Designing a nanobody against FlgN

The target is the FlgN protein from Halodesulfovibrio. The site is a largely helical surface with adjoining loops, where aromatic side chains lie among polar and charged ones.

Target sequence: MRVQPMDELITLLSKQAEQIEKLESHAATLAHDPQQIQRYRCILEEKARLLSGLAHLSQPITKKMPPEKATPVQHMLNRFSQSATTSMRIGSPFYMSALLYPQDHQPGQPNDLQLFIQQLKEQE

Starting nanobody (VHH): AVQLQASGGGFVQPGGSLRLSCAASGFTVSSAMFGWFRQAPGKEREFVSYINWDGSDTYYEDSVKGRFTISRDNSKNTVYLQMNSLRAEDTATYYCAALLAVRVGGKWRFHPYWGQGTQVTVSS

The two are predicted to dock like this:
Amino acid sequence: MRVQPMDELITLLSKQAEQIEKLESHAATLAHDPQQIQRYRCILEEKARLLSGLAHLSQPITKKMPPEKATPVQHMLNRFSQSATTSMRIGSPFYMSALLYPQDHQPGQPNDLQLFIQQLKEQE
Amino acid sequence: AVQLQASGGGFVQPGGSLRLSCAASGFTVSSAMFGWFRQAPGKEREFVSYINWDGSDTYYEDSVKGRFTISRDNSKNTVYLQMNSLRAEDTATYYCAALLAVRVGGKWRFHPYWGQGTQVTVSS
């Protein structure tokens, strides 16, 4: 059975969101341990790296979509990827950890990528 | 409840100095990493500086390097941003933020908590 491009995209993004959540949980277990600071930084760099490649990774799927659906999706994915690229250029673990979490985010709420995936599911 | 209260903003002439304070409640500042961000009207929030759990690792955005100093005082449960040689382009609302490990759904996660902003205006 051929998978529709939107369903294929949702599957890809959901897999990345799960990987990011695992990285975030792992980094949090290293909190307050000065002996683990380099490992903590490496884990957050991997989170930023996954996000920075997200727009490119999604491109083969979004090219199959009508332009009116593809353009807003590409714009949002580019914003996620650009923020992550900036965080790596700065080299700040704080900035990397804060990716996907706006000022008004509360613990237990979905992050920006999870919200975007939810919005995609509701449109289809 | 975790709260961050930023203060110390105001009006200052170019070349002047201000010291911003970020008083924390609901957690100990030694258990968190802190960052300062700023946002000018109509612009995206931008990263300024961070300090890790014990102060051994600090970072400054290039445009403020050498002029701004982040520090912490654990006895007062407060983080500071000393801003010297202020310029018109430093005009913005300044926000402090803390990264804390929290438990969500049985998993440890880092979560950023944001304070209210304090206005810095450098008159030209």

All structures and effects on binding here are computed estimates, and none has been measured. Numbering runs sequentially along each chain and follows no antibody scheme. Every replacement is in the binder, and each mutant is built on and compared with the parent sequence, the best design so far.

1. In the starting binder, CDR2 Trp53 touches target His32, Ile37 and Tyr40. In CDR3, Phe110 touches target Ala27, Ala28, Ala31 and Tyr40, and His111 meets the target's His105–Pro107 loop. What do Trp53Tyr, Phe110Glu and His111Gln do to binding? Prediction: They improve it greatly, and all three are carried forward. Glu110 hydrogen-bonds to target Tyr40 and Ser97, Gln111 keeps a hydrogen bond to target His105, and Tyr53 rests against target Ala31 and His32. Pairing a carboxylate with hydroxyl groups plausibly helps, although no replacement is tested alone.

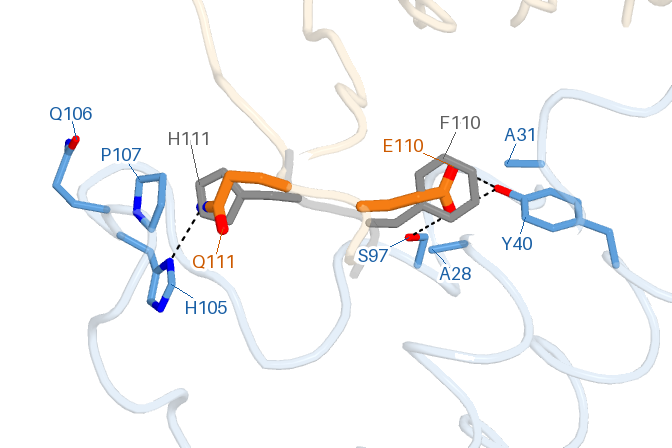
Phe110Glu and His111Gln near target Tyr40, Ser97 and His105, with old side chains gray, new ones orange and target residues blue. The close-ups each come from a single predicted structure, whose polar contacts are dashed; the text follows the consensus of the predictions, so the two can differ.

2. Glu110 now bonds to those hydroxyls, while nearby Pro112 lies against target Ala98 and Tyr101. Which binds more tightly, the Glu110Gly/Pro112Gly mutant or the parent sequence? Prediction: The parent sequence, by far. The mutant cannot be placed reliably on the target. Glycines remove both side chains and probably leave CDR3 too flexible.

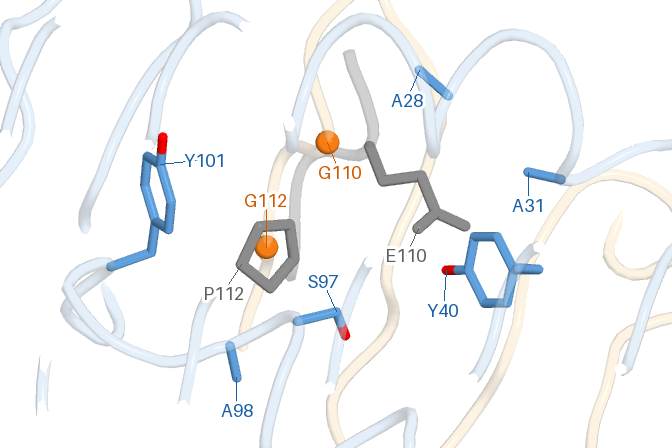
Glu110Gly and Pro112Gly near target Tyr40, Ser97, Ala98 and Tyr101.

3. Gln111 hydrogen-bonds to target His105, and Pro112 contacts target Ala98 and Tyr101. Do Gln111Phe and Pro112Lys enhance binding? Prediction: No, they reduce it sharply. Phe111 touches target Pro107 but cannot make the hydrogen bond, and Lys112 meets target Ser97 and Tyr101. Losing that bond, proline's rigidity or both may be responsible.

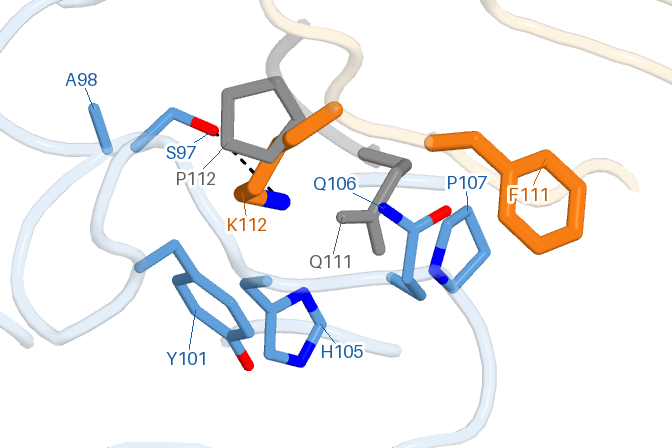
Gln111Phe and Pro112Lys near target Ser97, Tyr101, His105 and Pro107.

4. CDR2 Tyr50 touches target Pro93, CDR3 Ala97 touches target Phe94, and Glu110 bonds to target Tyr40 and Ser97. Do Tyr50Arg, Ala97Gly and Glu110Leu make a weaker binder? Prediction: Yes, much weaker. No dependable bound arrangement emerges. Leucine cannot supply glutamate's hydrogen bonds, which is one likely cost, though the other replacements may contribute.

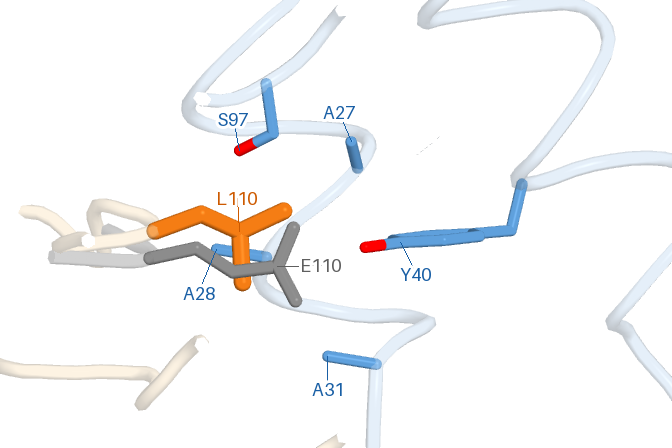
Glu110Leu near target Ala28, Tyr40 and Ser97.

5. CDR3 Trp108 only grazes target Ser25 and Ala28, whereas Gln111 bonds to target His105. Should Trp108Asn/Gln111Val be considered a gain-of-binding mutant? Prediction: No, it loses a great deal of binding. Asn108 reaches target Thr29, and Val111 touches target Pro107 without bonding to His105. Binder Arg45 also loses its hydrogen bond to target Gln103, suggesting a looser hold on this target loop.

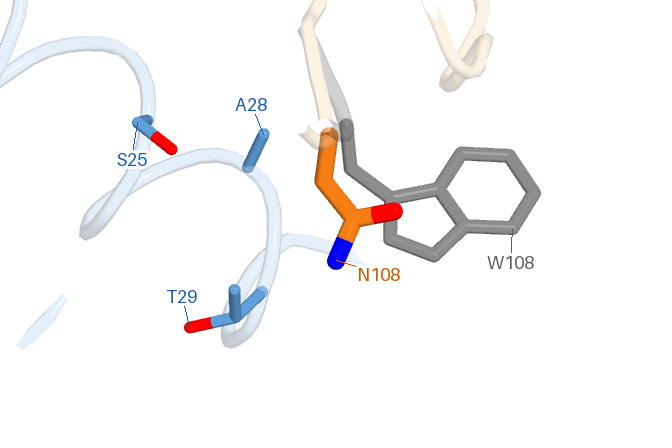
Trp108Asn near target Ser25, Ala28 and Thr29.

6. CDR2 Asp54 has no consistent target contact, and CDR3 Lys107 just brushes target Ser25. How do Asp54Ser and Lys107Leu affect binding? Prediction: They improve it, and both join the parent sequence. Leu107 settles against target Ser25, while Ser54 still lacks a steady partner. Binder Phe47 and Tyr50 gain contacts with target Tyr95 and Phe94, respectively. Leucine may fit the helix surface better than a flexible, charged lysine, but an indirect effect of Ser54 remains possible.

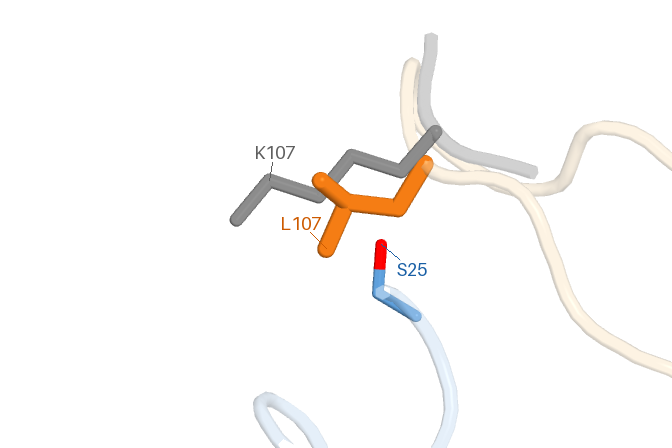
Lys107Leu beside target Ser25.

7. CDR1 Phe34 scarcely reaches target Phe94, while Tyr53 rests against target Ala31 and His32. Which binds more tightly, the Phe34Leu/Tyr53Leu mutant or the parent sequence? Prediction: The parent sequence does. Leu34 remains marginal to the interface, and Leu53 keeps target His32 but loses Ala31. Leucine may cover this patch less well than tyrosine, or the change at binder position 34 may disturb the nanobody's own packing.

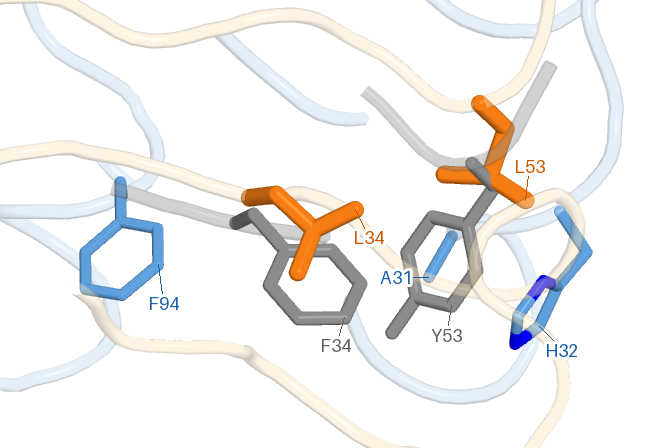
Tyr53Leu and Phe34Leu with target Ala31, His32 and Phe94.

8. CDR1 Ser31 and CDR3 Ala101 each make only glancing contact with target His32. Do Ser31Asp and Ala101Ile enhance binding? Prediction: Yes, they enhance it, and both are carried forward. Ile101 now lies against target Ala28, while Asp31 stays peripheral. The larger nonpolar side chain probably fills space beside the helix, though its effect is not isolated. The Phe47 and Tyr50 contacts that the binder gains in mutant 6 disappear, so they seem dispensable.

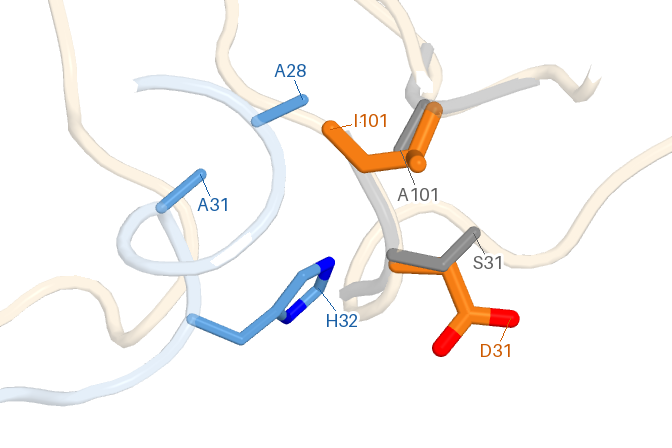
Ala101Ile and Ser31Asp near target Ala28, Ala31 and His32.

9. CDR1 Ser30 skims target His32, and Pro112 sits against target Ala98 and Tyr101. Do Ser30His and Pro112Phe weaken the binder? Prediction: Yes, severely. His30 finds no steady partner. Phe112 touches target Phe94, Ser97 and Ala98, but neither it nor binder Arg109 stays packed against target Tyr101. The bulky ring may rearrange a region that suits compact proline.

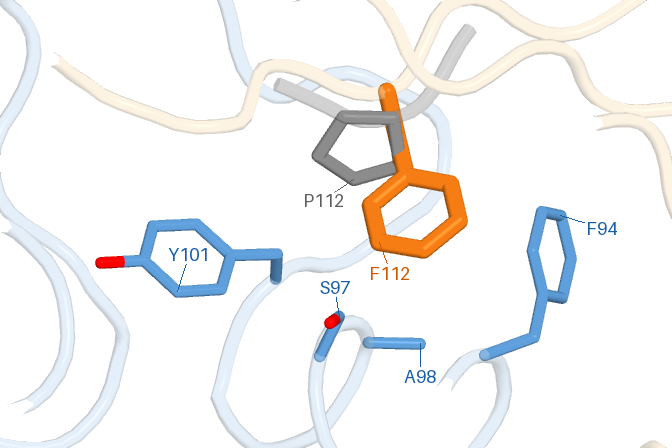
Pro112Phe among target Phe94, Ser97, Ala98 and Tyr101.

10. CDR1 Met33 contacts target Tyr40 and Phe94, and Tyr53 contacts target Ala31 and His32. Is Met33Leu/Tyr53Trp a gain-of-binding mutant? Prediction: No, it loses binding. The restored Trp53 hydrogen-bonds to the backbone of target Ala31 and touches target His32 and Pro34. However, Leu33 loses target Phe94, and binder Tyr50 loses the hydrogen bond it makes to target Arg41 in the parent sequence. Methionine's long, unbranched chain may be better at spanning the target's aromatic rings.

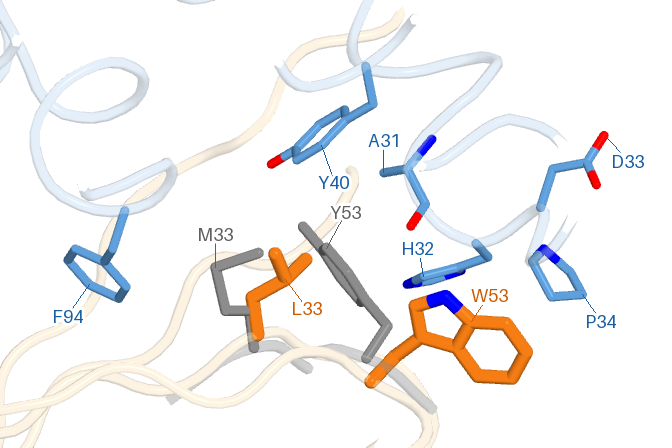
Tyr53Trp and Met33Leu with target Ala31, His32, Pro34, Tyr40 and Phe94.

11. In the current parent sequence, Leu107 rests on target Glu21, and CDR3 Arg109 lies along target Glu24 and Tyr101. Which binds more tightly, this sequence or its Leu107Tyr/Arg109Asn mutant? Prediction: The parent sequence, by a wide margin. Both new side chains only brush the target, and binder Gln111 loses a hydrogen bond to the backbone of target His105. Asparagine lacks the reach and positive charge that probably suit arginine to this acidic patch.

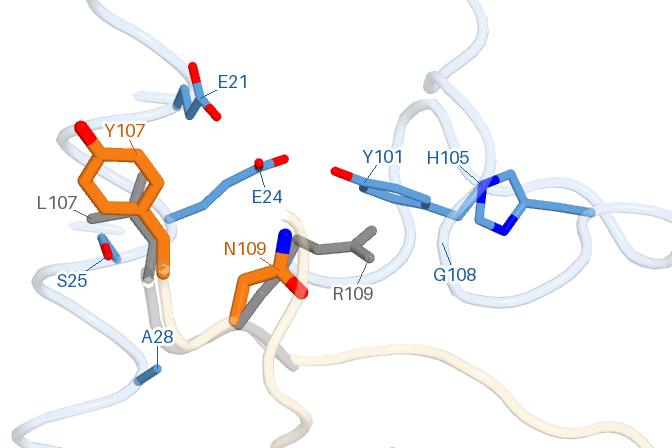
Arg109Asn and Leu107Tyr near target Glu21, Glu24, Ser25 and Tyr101.

12. Tyr50 hydrogen-bonds to target Arg41 and leans on target Pro93, while the binder's CDR3 Ala98 hardly reaches target Phe94. Do Tyr50Val and Ala98Leu enhance binding? Prediction: No, they reduce it greatly. Val50 touches target Phe94 but gives up both of tyrosine's contacts, and Leu98 remains marginal. Valine is probably too short and lacks the useful hydroxyl, although Leu98 could also crowd the binder's own loop.

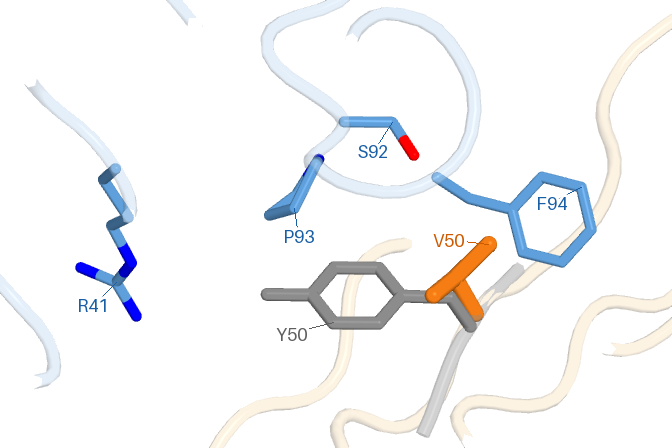
Tyr50Val near target Arg41, Pro93 and Phe94.

13. Glu110 hydrogen-bonds to target Tyr40 and Ser97, and Gln111 to the side chain and backbone of target His105. What do Glu110Met and Gln111Val do to binding? Prediction: They impair it severely. The binder's position on the target becomes uncertain, as in the other mutants that remove Glu110. Each carries additional replacements, but together they suggest that this glutamate is an anchor.

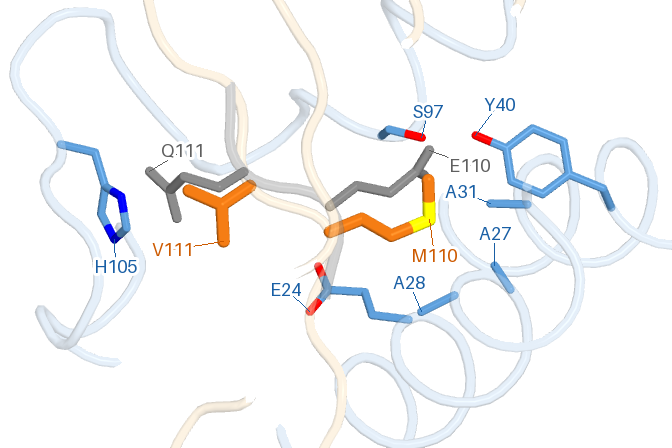
Glu110Met and Gln111Val near target Tyr40, Ser97 and His105.

14. In CDR2, Tyr53 covers target Ala31 and His32, and Tyr59 lightly touches target Ile90. Do Tyr53Thr and Tyr59Ser make a weaker binder? Prediction: Yes, a weaker one. Thr53 retains only target His32, and Ser59 makes faint contacts around target Arg41 and Pro93. As with Leu53, reduced coverage of target Ala31 may be part of the cost.

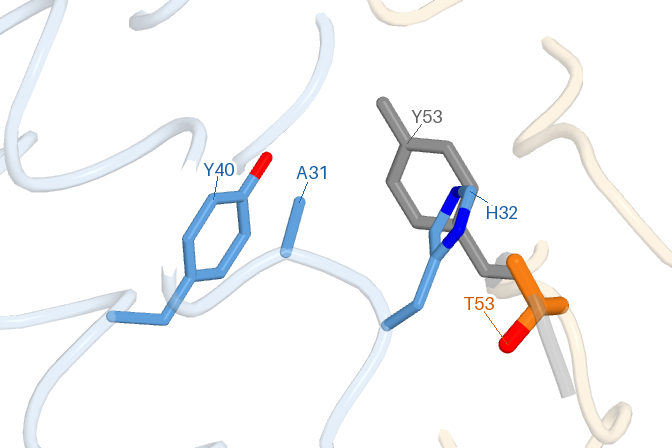
Tyr53Thr near target Ala31, His32 and Tyr40.

15. Met33 spans target Tyr40 and Phe94, Ala97 also meets that Phe94, and Trp108 grazes target Glu24, Ser25 and Ala28. Does Met33Tyr/Ala97Leu/Trp108His count as a gain-of-binding mutant? Prediction: No, it loses binding. Tyr33 bonds to the backbone of target Ala31 and keeps target Phe94 but loses Tyr40. Leu97 and His108 keep their predecessors' partners, while binder Glu110 loses contact with target Ala28. Extra bulk around target Phe94 may shift the fit.

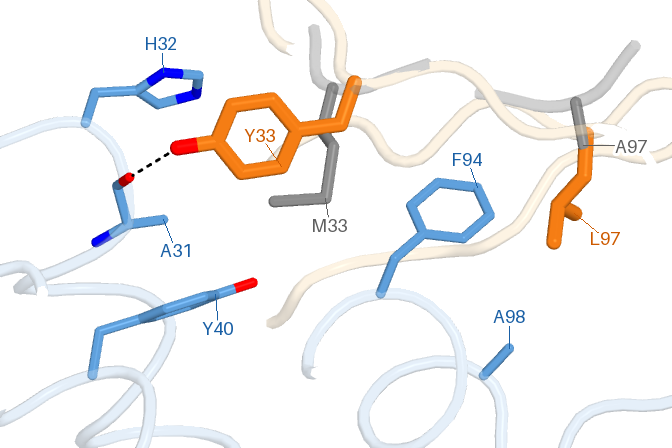
Met33Tyr and Ala97Leu with target Ala31, Tyr40 and Phe94.

16. CDR2 Asp57 forms a salt bridge with target Arg41, and Ile101 contacts target Ala28. Which binds more tightly, the Asp57Gln/Ile101Trp mutant or the parent sequence? Prediction: The parent sequence, by far. Neutral Gln57 touches target Ile37 instead, while Trp101 bonds to the backbone of target Ala28 and meets target His32. These contacts apparently fail to make up for the lost charge pair, and tryptophan's size may add a cost.

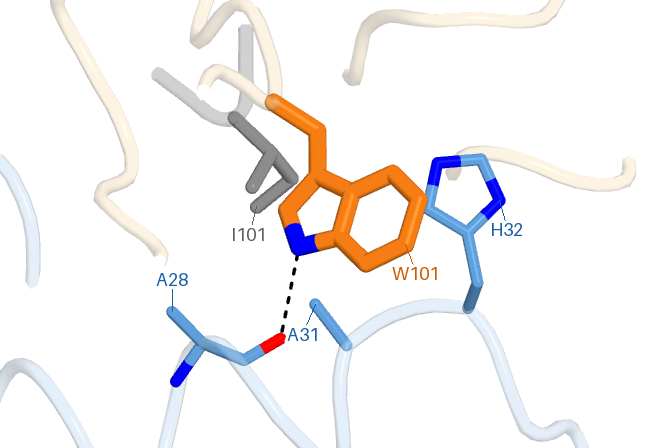
Ile101Trp near target Ala28, Ala31 and His32.

17. Met33 touches target Tyr40 and Phe94, Tyr50 engages target Arg41 and Pro93, and Ala97 touches target Phe94. Do Met33Ile, Tyr50Trp and Ala97Tyr enhance binding? Prediction: No, they reduce it sharply. Ile33 only skims target Tyr40, Trp50 keeps target Pro93 without the bond to Arg41, and Tyr97 still meets target Phe94. Poorer packing and the missing hydrogen bond are both plausible causes.

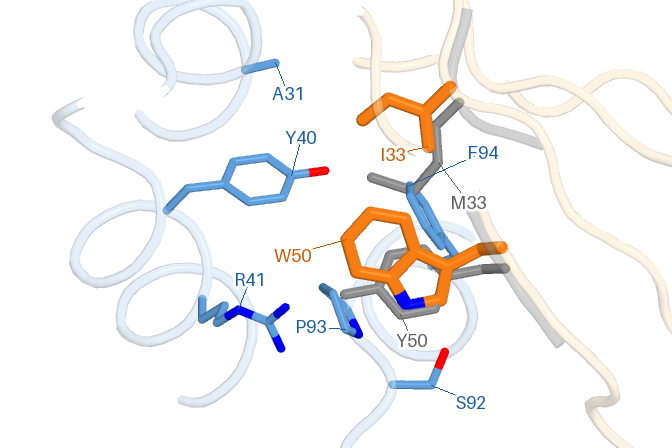
Tyr50Trp and Met33Ile with target Tyr40, Arg41, Pro93 and Phe94.

The best design overall is mutant 8, which is predicted to bind far better than the starting nanobody and has a confidently modelled interface. It carries Ser31Asp, Trp53Tyr, Asp54Ser, Ala101Ile, Lys107Leu, Phe110Glu and His111Gln.

Final sequence: AVQLQASGGGFVQPGGSLRLSCAASGFTVSDAMFGWFRQAPGKEREFVSYINYSGSDTYYEDSVKGRFTISRDNSKNTVYLQMNSLRAEDTATYYCAALLIVRVGGLWREQPYWGQGTQVTVSS

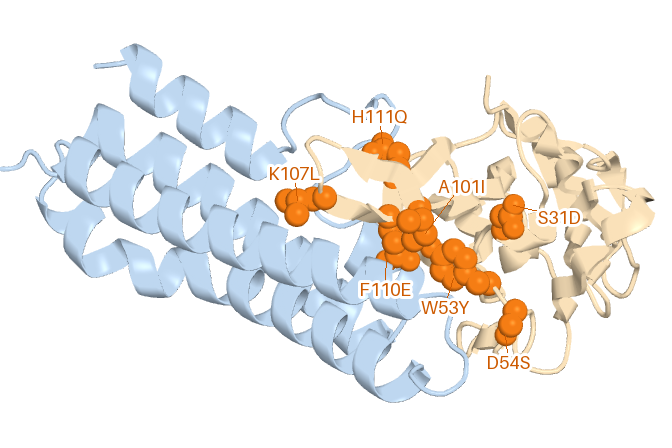
The final complex, with the target pale blue, the binder pale orange and side chains that differ from the start as orange spheres.

Against this target, the predictions favor an interface built around binder positions 109 to 112. These call for a long, positive arginine beside target Glu24 and Tyr101, a glutamate bonding to target Tyr40 and Ser97, a glutamine bonding to target His105, and a compact proline against target Ala98 and Tyr101. Nearby, medium-sized nonpolar side chains, Ile101 and Leu107, appear to suit the helix bearing target Ala28 and Glu21.

In CDR2, the predictions favor Tyr50 and acidic Asp57 as partners for target Arg41, with Tyr53 over target Ala31 and His32. Binder Met33, Phe37, Ala97 and Leu99 give target Phe94 a nonpolar surround, while framework Arg45 and Trp114 meet target Gln103.

The changes to avoid, on these predictions, are stripping the polar groups from binder positions 110 and 111, replacing Pro112, shortening Arg109, removing the partners of target Arg41 and adding bulk around target Phe94. A new contact does not by itself mean better predicted binding. Because every mutant combines replacements, each single-position preference remains an inference.